Designing a nanobody against an F5/8 type C domain

How can a binder cover a patch that is partly greasy and partly charged? This site on an F5/8 type C domain-containing protein from Hexacorallia offers strands bearing methionine, leucine and tryptophan, with lysines and an arginine among and around them. A nanobody has to shield the nonpolar surface from water while leaving the charges paired or solvated. All structures here are computed, and each effect on binding is a judgment drawn from a modelled interface, with nothing measured.

Target sequence: MFLIAACGPLGMEDRRIQDSQINSSSDWDGFHRAALARLHNEMSGGDKGAWSAKEKQIGEYLQIDLGQVTWITHAATQGRHEIDREINQWVMSYKLTYSDDGAEWKEYKEAGQTKVFSANRDRDSVVTNPLFPAIKSRYIRFLPLTWYKHISMRVEIYGCGL

Starting nanobody: QVQLVESGGGLVQAGGSLRLSCAASGRTSNIYMYGWFRQAPGKEREFVAVVIVGFGFADYAHSVKGRFTISRDNAKNTVYLQMNSLKPEDTAVYYCAVADENSGGFDDAYWGQGTQVTVSS

Backbone model:
Amino acid sequence: MFLIAACGPLGMEDRRIQDSQINSSSDWDGFHRAALARLHNEMSGGDKGAWSAKEKQIGEYLQIDLGQVTWITHAATQGRHEIDREINQWVMSYKLTYSDDGAEWKEYKEAGQTKVFSANRDRDSVVTNPLFPAIKSRYIRFLPLTWYKHISMRVEIYGCGL
Amino acid sequence: QVQLVESGGGLVQAGGSLRLSCAASGRTSNIYMYGWFRQAPGKEREFVAVVIVGFGFADYAHSVKGRFTISRDNAKNTVYLQMNSLKPEDTAVYYCAVADENSGGFDDAYWGQGTQVTVSS
């Protein structure tokens, strides 16, 4: 018999994951930095409402360091928040990679094939994807594969035990 | 340097079917994905379907899921949109788009001229 661990969001939205734990392959500029990629973040001051990559290309990623090996059970994404609703940017699909040491990365697979996740089709709707099997790792990367207008995203990850 | 030619549009009764084709020519060796979009008069162009070459991944707008199927013939550089159970709200100009290698967005894509689909009630 095992005890069910407490499970839920891992701390993007509520900032238990610190800004220094959120990194990216590149940022459009300092107002589009990785740390703005928190689920439900809204543009404020000069800061924009999501992380945006420097380039619109395959290979860009958003990385989260959980600080310790953690079970990850779900991933959620949103597009870029924008007050005037004139800028429409979101990731439409992505894959995940994960690592224990930040150096050796594995692609997340289901039934032996890289899993491509359906993501967003508008700015603000949350799309949550289950991971079956769950990922046990310290680091996770979102790697956008398709997008509308630009690579811009907000995310949350869910799991058990921080 | 990719040219796209859509065909297969027309007038159809509600509940009917159409199959759209989009033939790509020119520099086709680096095509990463094919997409279908549509635009009704006075509305923004909206996403319909996408297929990513190499991943076996296809996806659809919620409004067409279960009724439309995107497929491709890689040997002919042609993508298809099979549209079943058509509704009057599917009336639009349908556009094919392709994005080349290392692009996952349609902003810098090559677009076809469009083909009209009209669904009468």

Residues are numbered sequentially along each chain, not by an antibody scheme. Each round makes a mutation in the working design, the best nanobody so far.

Q: After Met33Asn in CDR1, does the nanobody bind more or less avidly?

A: Less avidly, the prediction suggests. Met33 rests against target Thr146, and the asparagine variant cannot be placed on the target with confidence. A shorter, polar side chain probably covers that spot poorly.

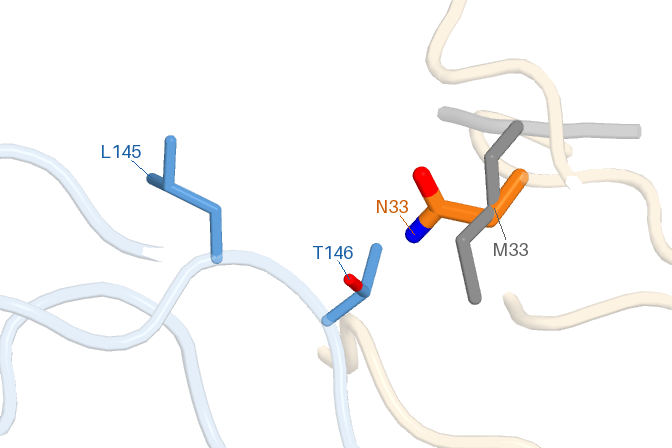
Met33Asn near target Leu145 and Thr146, with the old side chain gray, the new one orange and target residues blue. In every panel, a dashed line is a polar contact in that particular model; the discussion ignores those that don't recur across predictions.

Q: Would Ile52Phe in CDR2 hurt how the nanobody sticks?

A: Yes, it is predicted to hurt badly. Ile52 also leans on target Thr146, and no reliable binding arrangement emerges with phenylalanine. Both are nonpolar, so the ring's bulk is the likely problem.

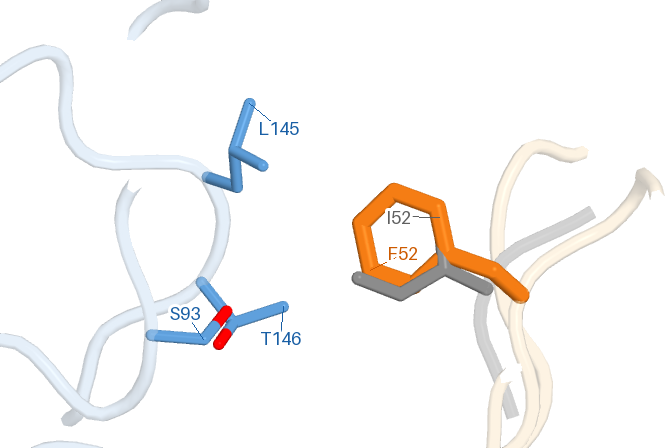
Ile52Phe, laid onto the earlier pose, with target Ser93, Leu145 and Thr146.

Q: Is the CDR3 variant Gly104Leu predicted to bind more strongly?

A: No, far weaker binding is expected. The backbone of Gly104 hydrogen-bonds to that of target Trp147, whereas the variant's placement is uncertain. Having no side chain may be what lets glycine come so close.

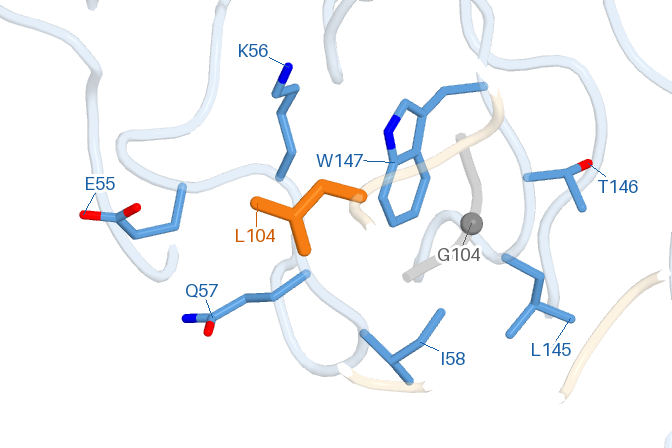
Gly104Leu, laid onto the earlier pose, with target Lys56, Ile58 and Trp147.

Q: After Asp107Ser in CDR3, is binding tighter or looser?

A: Much looser, as modelled. Asp107 forms a salt bridge with target Lys56, and lies against target Lys149 while hydrogen-bonding to its backbone. The serine variant finds no dependable fit, plausibly because it offers these lysines no negative charge.

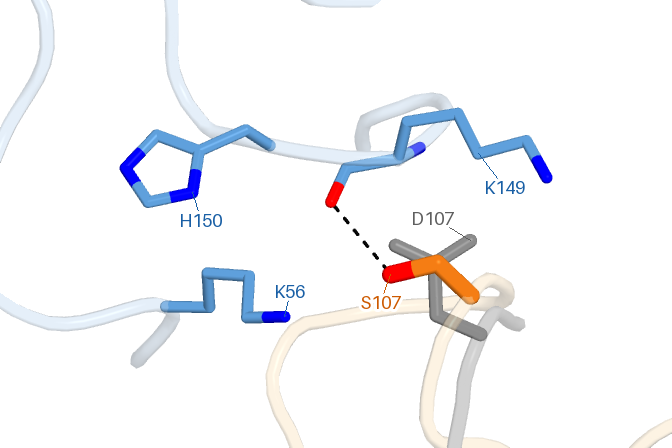
Asp107Ser with target Lys56, Lys149 and His150.

Q: Would Tyr32Leu in CDR1 hurt binding?

A: Yes, a large loss is predicted. Tyr32 touches target Ile58 and hydrogen-bonds to the backbone of target Leu145. The variant's contacts are unresolved, but leucine lacks the ring and hydroxyl that seem to suit this double role.

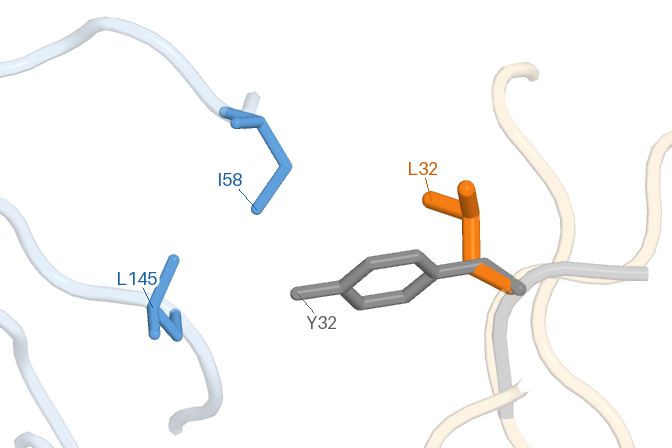
Tyr32Leu, laid onto the earlier pose, with target Ile58 and Leu145.

Q: Is the CDR3 variant Gly105Tyr predicted to bind more strongly?

A: No, it is computed to bind more weakly. Gly105 only grazes target Trp147, and with tyrosine the complex is poorly defined. So faint a contact explains little, though a large ring might disturb the loop's shape.

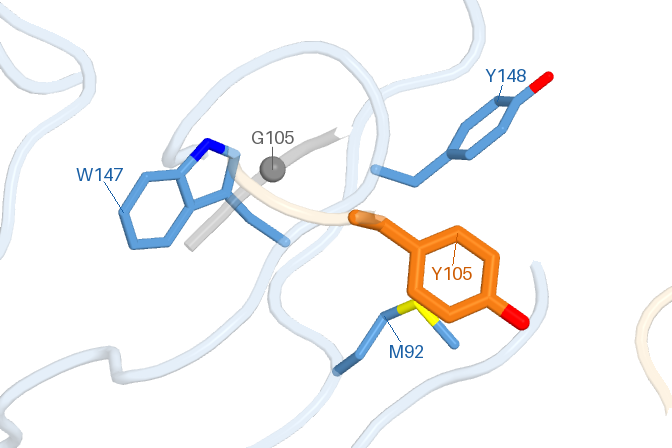
Gly105Tyr with target Met92, Trp147 and Tyr148.

Q: After Asp59Phe in CDR2, does the nanobody bind more or less avidly?

A: Far less avidly, by prediction. Asp59 hydrogen-bonds to target Ser118 and pairs with the charge of target Arg121. Phenylalanine can do neither, which may be why no trustworthy complex emerges.

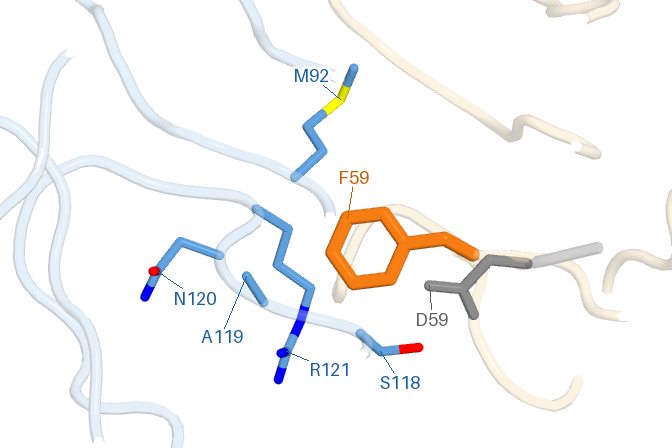
Asp59Phe with target Met92, Ser118 and Arg121.

Q: Would Phe55Tyr in CDR2 hurt how the nanobody sticks?

A: No, it is predicted to help greatly. Phe55 lies against target Val116 and Leu145. Tyrosine keeps that packing, reaches target Thr114 and hydrogen-bonds to target Lys95. Its hydroxyl apparently serves the polar rim of the patch while its ring covers the greasy middle. Phe55Tyr enters the working design.

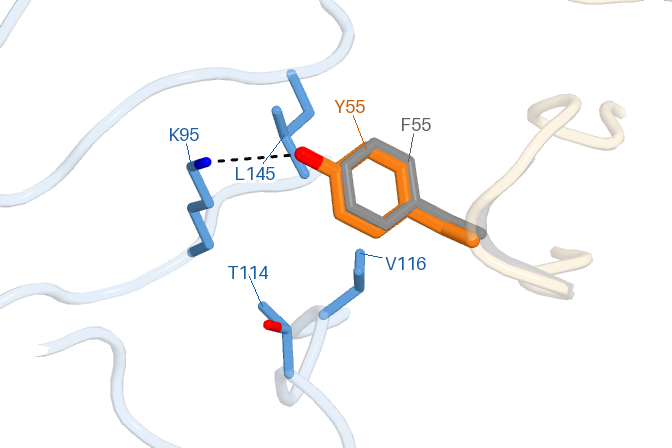
Phe55Tyr with target Lys95, Thr114, Val116 and Leu145.

Q: Is the CDR3 variant Ser103Asn predicted to bind more strongly?

A: Yes, stronger binding is expected. Serine and asparagine alike merely brush target Ile58 and Trp147, and the backbone of nanobody Tyr60 loses its hydrogen bond to target Arg121. The contacts do not explain the gain. Ser103Asn joins Phe55Tyr in the working design.

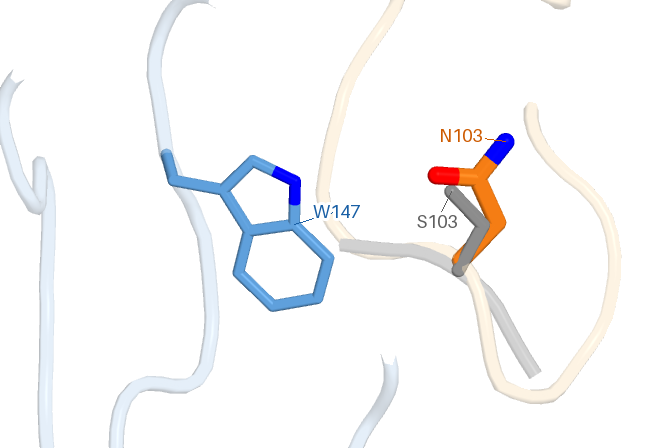
Ser103Asn with target Trp147.

Q: After Gly104Ile in CDR3, is binding tighter or looser?

A: Far looser, the prediction says. Gly104 still pairs with the backbone of target Trp147 in the working design, but the isoleucine variant has no clear footing. As with leucine, there seems to be too little room for a bulky side chain.

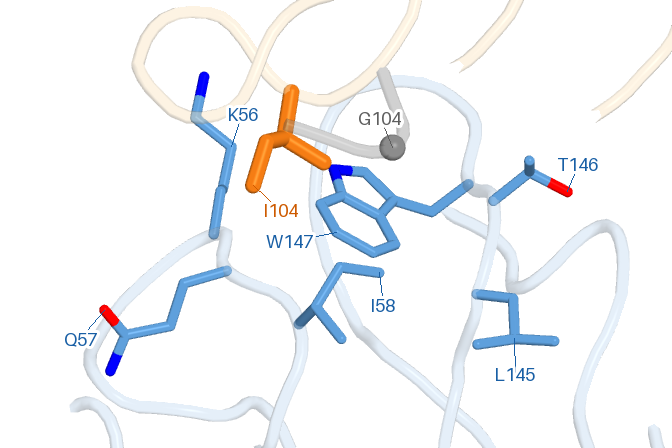
Gly104Ile with target Lys56, Ile58 and Trp147.

Q: Would Asp107Glu in CDR3 hurt binding?

A: No, no real effect is predicted. Glutamate preserves the salt bridge to target Lys56 and the contact with target Lys149. Set beside the serine result, this suggests that charge matters more than length here. The working design keeps Asp107.

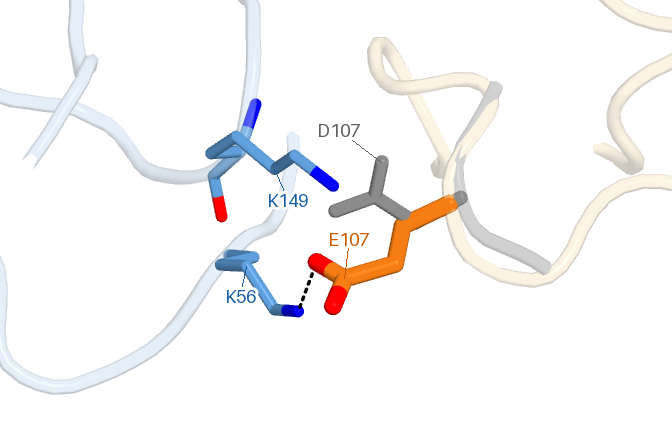
Asp107Glu with target Lys56 and Lys149.

Q: Is the CDR2 variant Gly56Asp predicted to bind more strongly?

A: No, its computed binding is comparable. Neither residue makes lasting contact with the target, so the added charge presumably has no partner there. Gly56 stays.

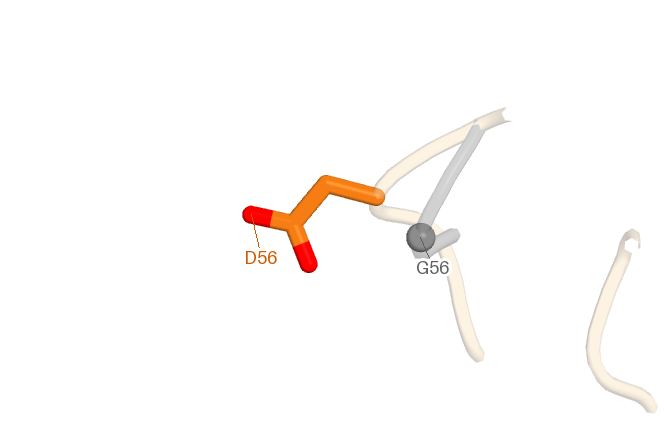
Gly56Asp, with no target residue near enough to be drawn.

Q: After Asp59Glu in CDR2, does the nanobody bind more or less avidly?

A: Much less avidly, as modelled. Glutamate retains the hydrogen bond to target Ser118 and the salt bridge to target Arg121. Elsewhere, however, nanobody Phe57 loses touch with target Phe117, and nanobody Asn102 loses its backbone hydrogen bond to target Ile58. The longer side chain may keep its partners only by shifting the nanobody.

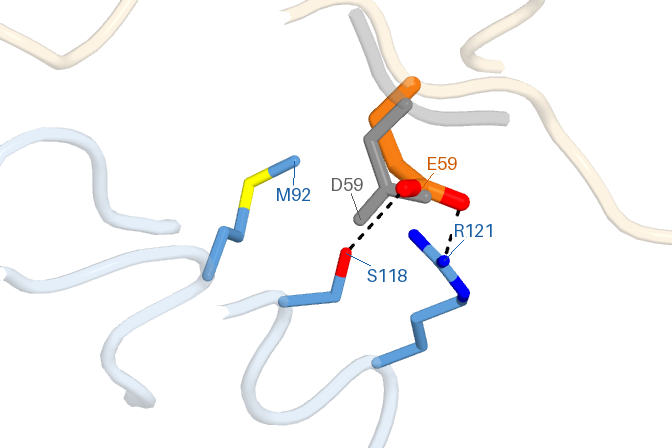
Asp59Glu with target Met92, Ser118 and Arg121.

Q: Would Met33Ile in CDR1 hurt how the nanobody sticks?

A: Yes, it is predicted to hurt. Isoleucine still meets target Thr146, and nanobody Ile52 gains contact with target Leu145. But neighbouring Tyr32 loses its hold on target Ile58 and its hydrogen bond to the target's Leu145 backbone. Methionine's long, unbranched chain may fit here in a way that neither isoleucine nor asparagine can.

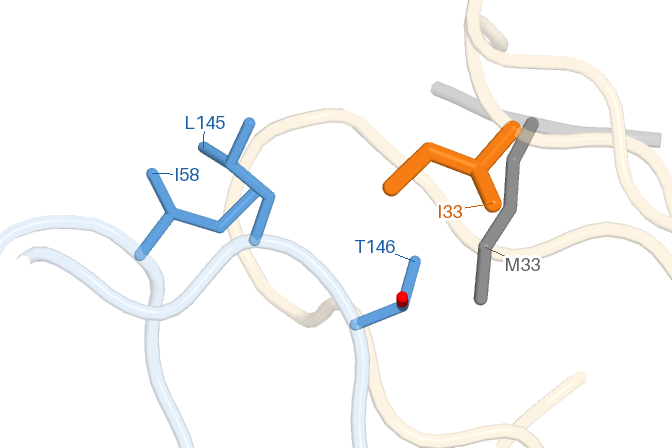
Met33Ile with target Ile58, Leu145 and Thr146.

Q: Is the CDR2 variant Tyr55Trp predicted to bind more strongly?

A: No, it is expected to bind far more weakly. Tryptophan sits against target Lys95, Thr114 and Val116, but gives up tyrosine's hydrogen bond to that lysine and its contact with target Leu145. With phenylalanine also faring worse, the site appears to favor a single ring tipped with a hydroxyl.

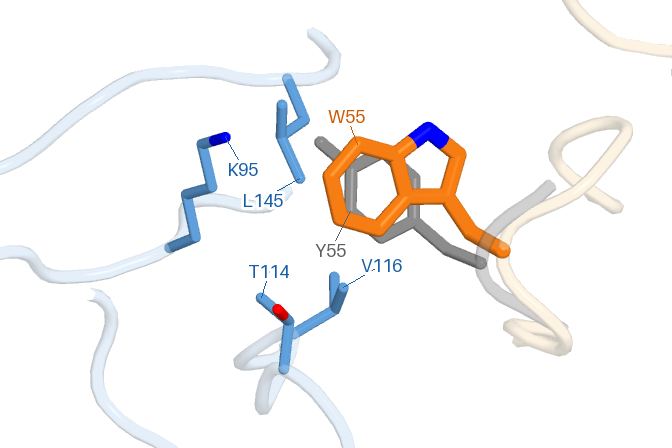
Tyr55Trp with target Lys95, Thr114, Val116 and Leu145.

Q: After Phe57Trp in CDR2, is binding tighter or looser?

A: Apparently neither, as predicted binding is about the same. Either ring covers target Ser93, Val116 and Ser118. Tryptophan adds a hydrogen bond to the backbone of target Val116 but drops the contact with target Phe117, perhaps an even trade. Phe57 stays.

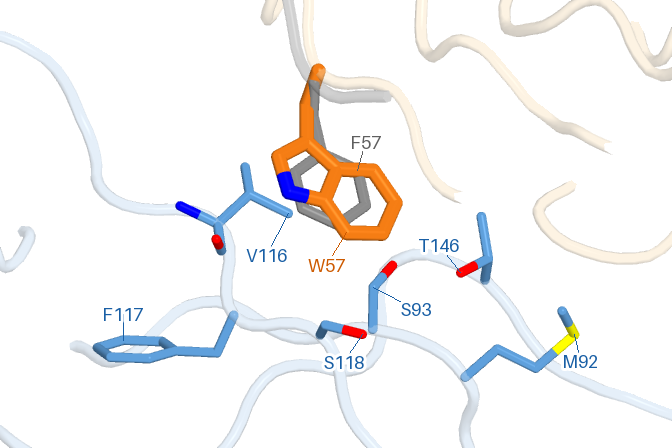
Phe57Trp with target Ser93, Val116, Phe117 and Ser118.

The best design overall carries Phe55Tyr and Ser103Asn. Its interface is modelled with confidence, and it is predicted to bind far better than the starting nanobody.

Final nanobody: QVQLVESGGGLVQAGGSLRLSCAASGRTSNIYMYGWFRQAPGKEREFVAVVIVGYGFADYAHSVKGRFTISRDNAKNTVYLQMNSLKPEDTAVYYCAVADENNGGFDDAYWGQGTQVTVSS

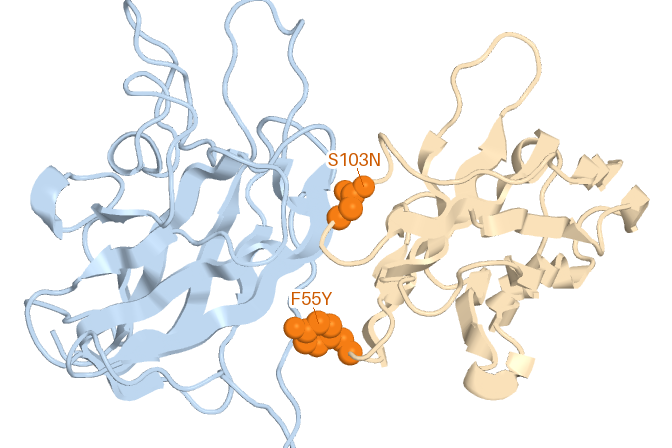
The final complex, with the target pale blue, the nanobody pale orange and the Phe55Tyr and Ser103Asn side chains as orange spheres.

The predictions favor a binder that covers this target's nonpolar surface with closely fitted side chains. In CDR2, that means tyrosine at 55 to span target Val116 and Leu145 and bond to target Lys95, phenylalanine or tryptophan at 57, and isoleucine at 52. In CDR1, they favor Tyr32 against target Ile58 and the flexible Met33 against target Thr146. Framework Phe47 also contacts target Met92 and Arg121, though no round tests it.

They also favor acids opposite the target's basic loops: aspartate specifically at binder position 59, facing target Arg121, and either aspartate or glutamate at 107, facing target Lys56. CDR3 uses the backbones of Asn102 and Gly104 to bond with target Ile58 and Trp147, and asparagine is preferred to serine at 103 for reasons that remain unclear. The changes to avoid in the binder, by these predictions, are bulk at glycines 104 and 105, phenylalanine at 52, tryptophan at 55, shorter or branched replacements at 32 and 33, a longer acid at 59, and loss of charge at 59 or 107.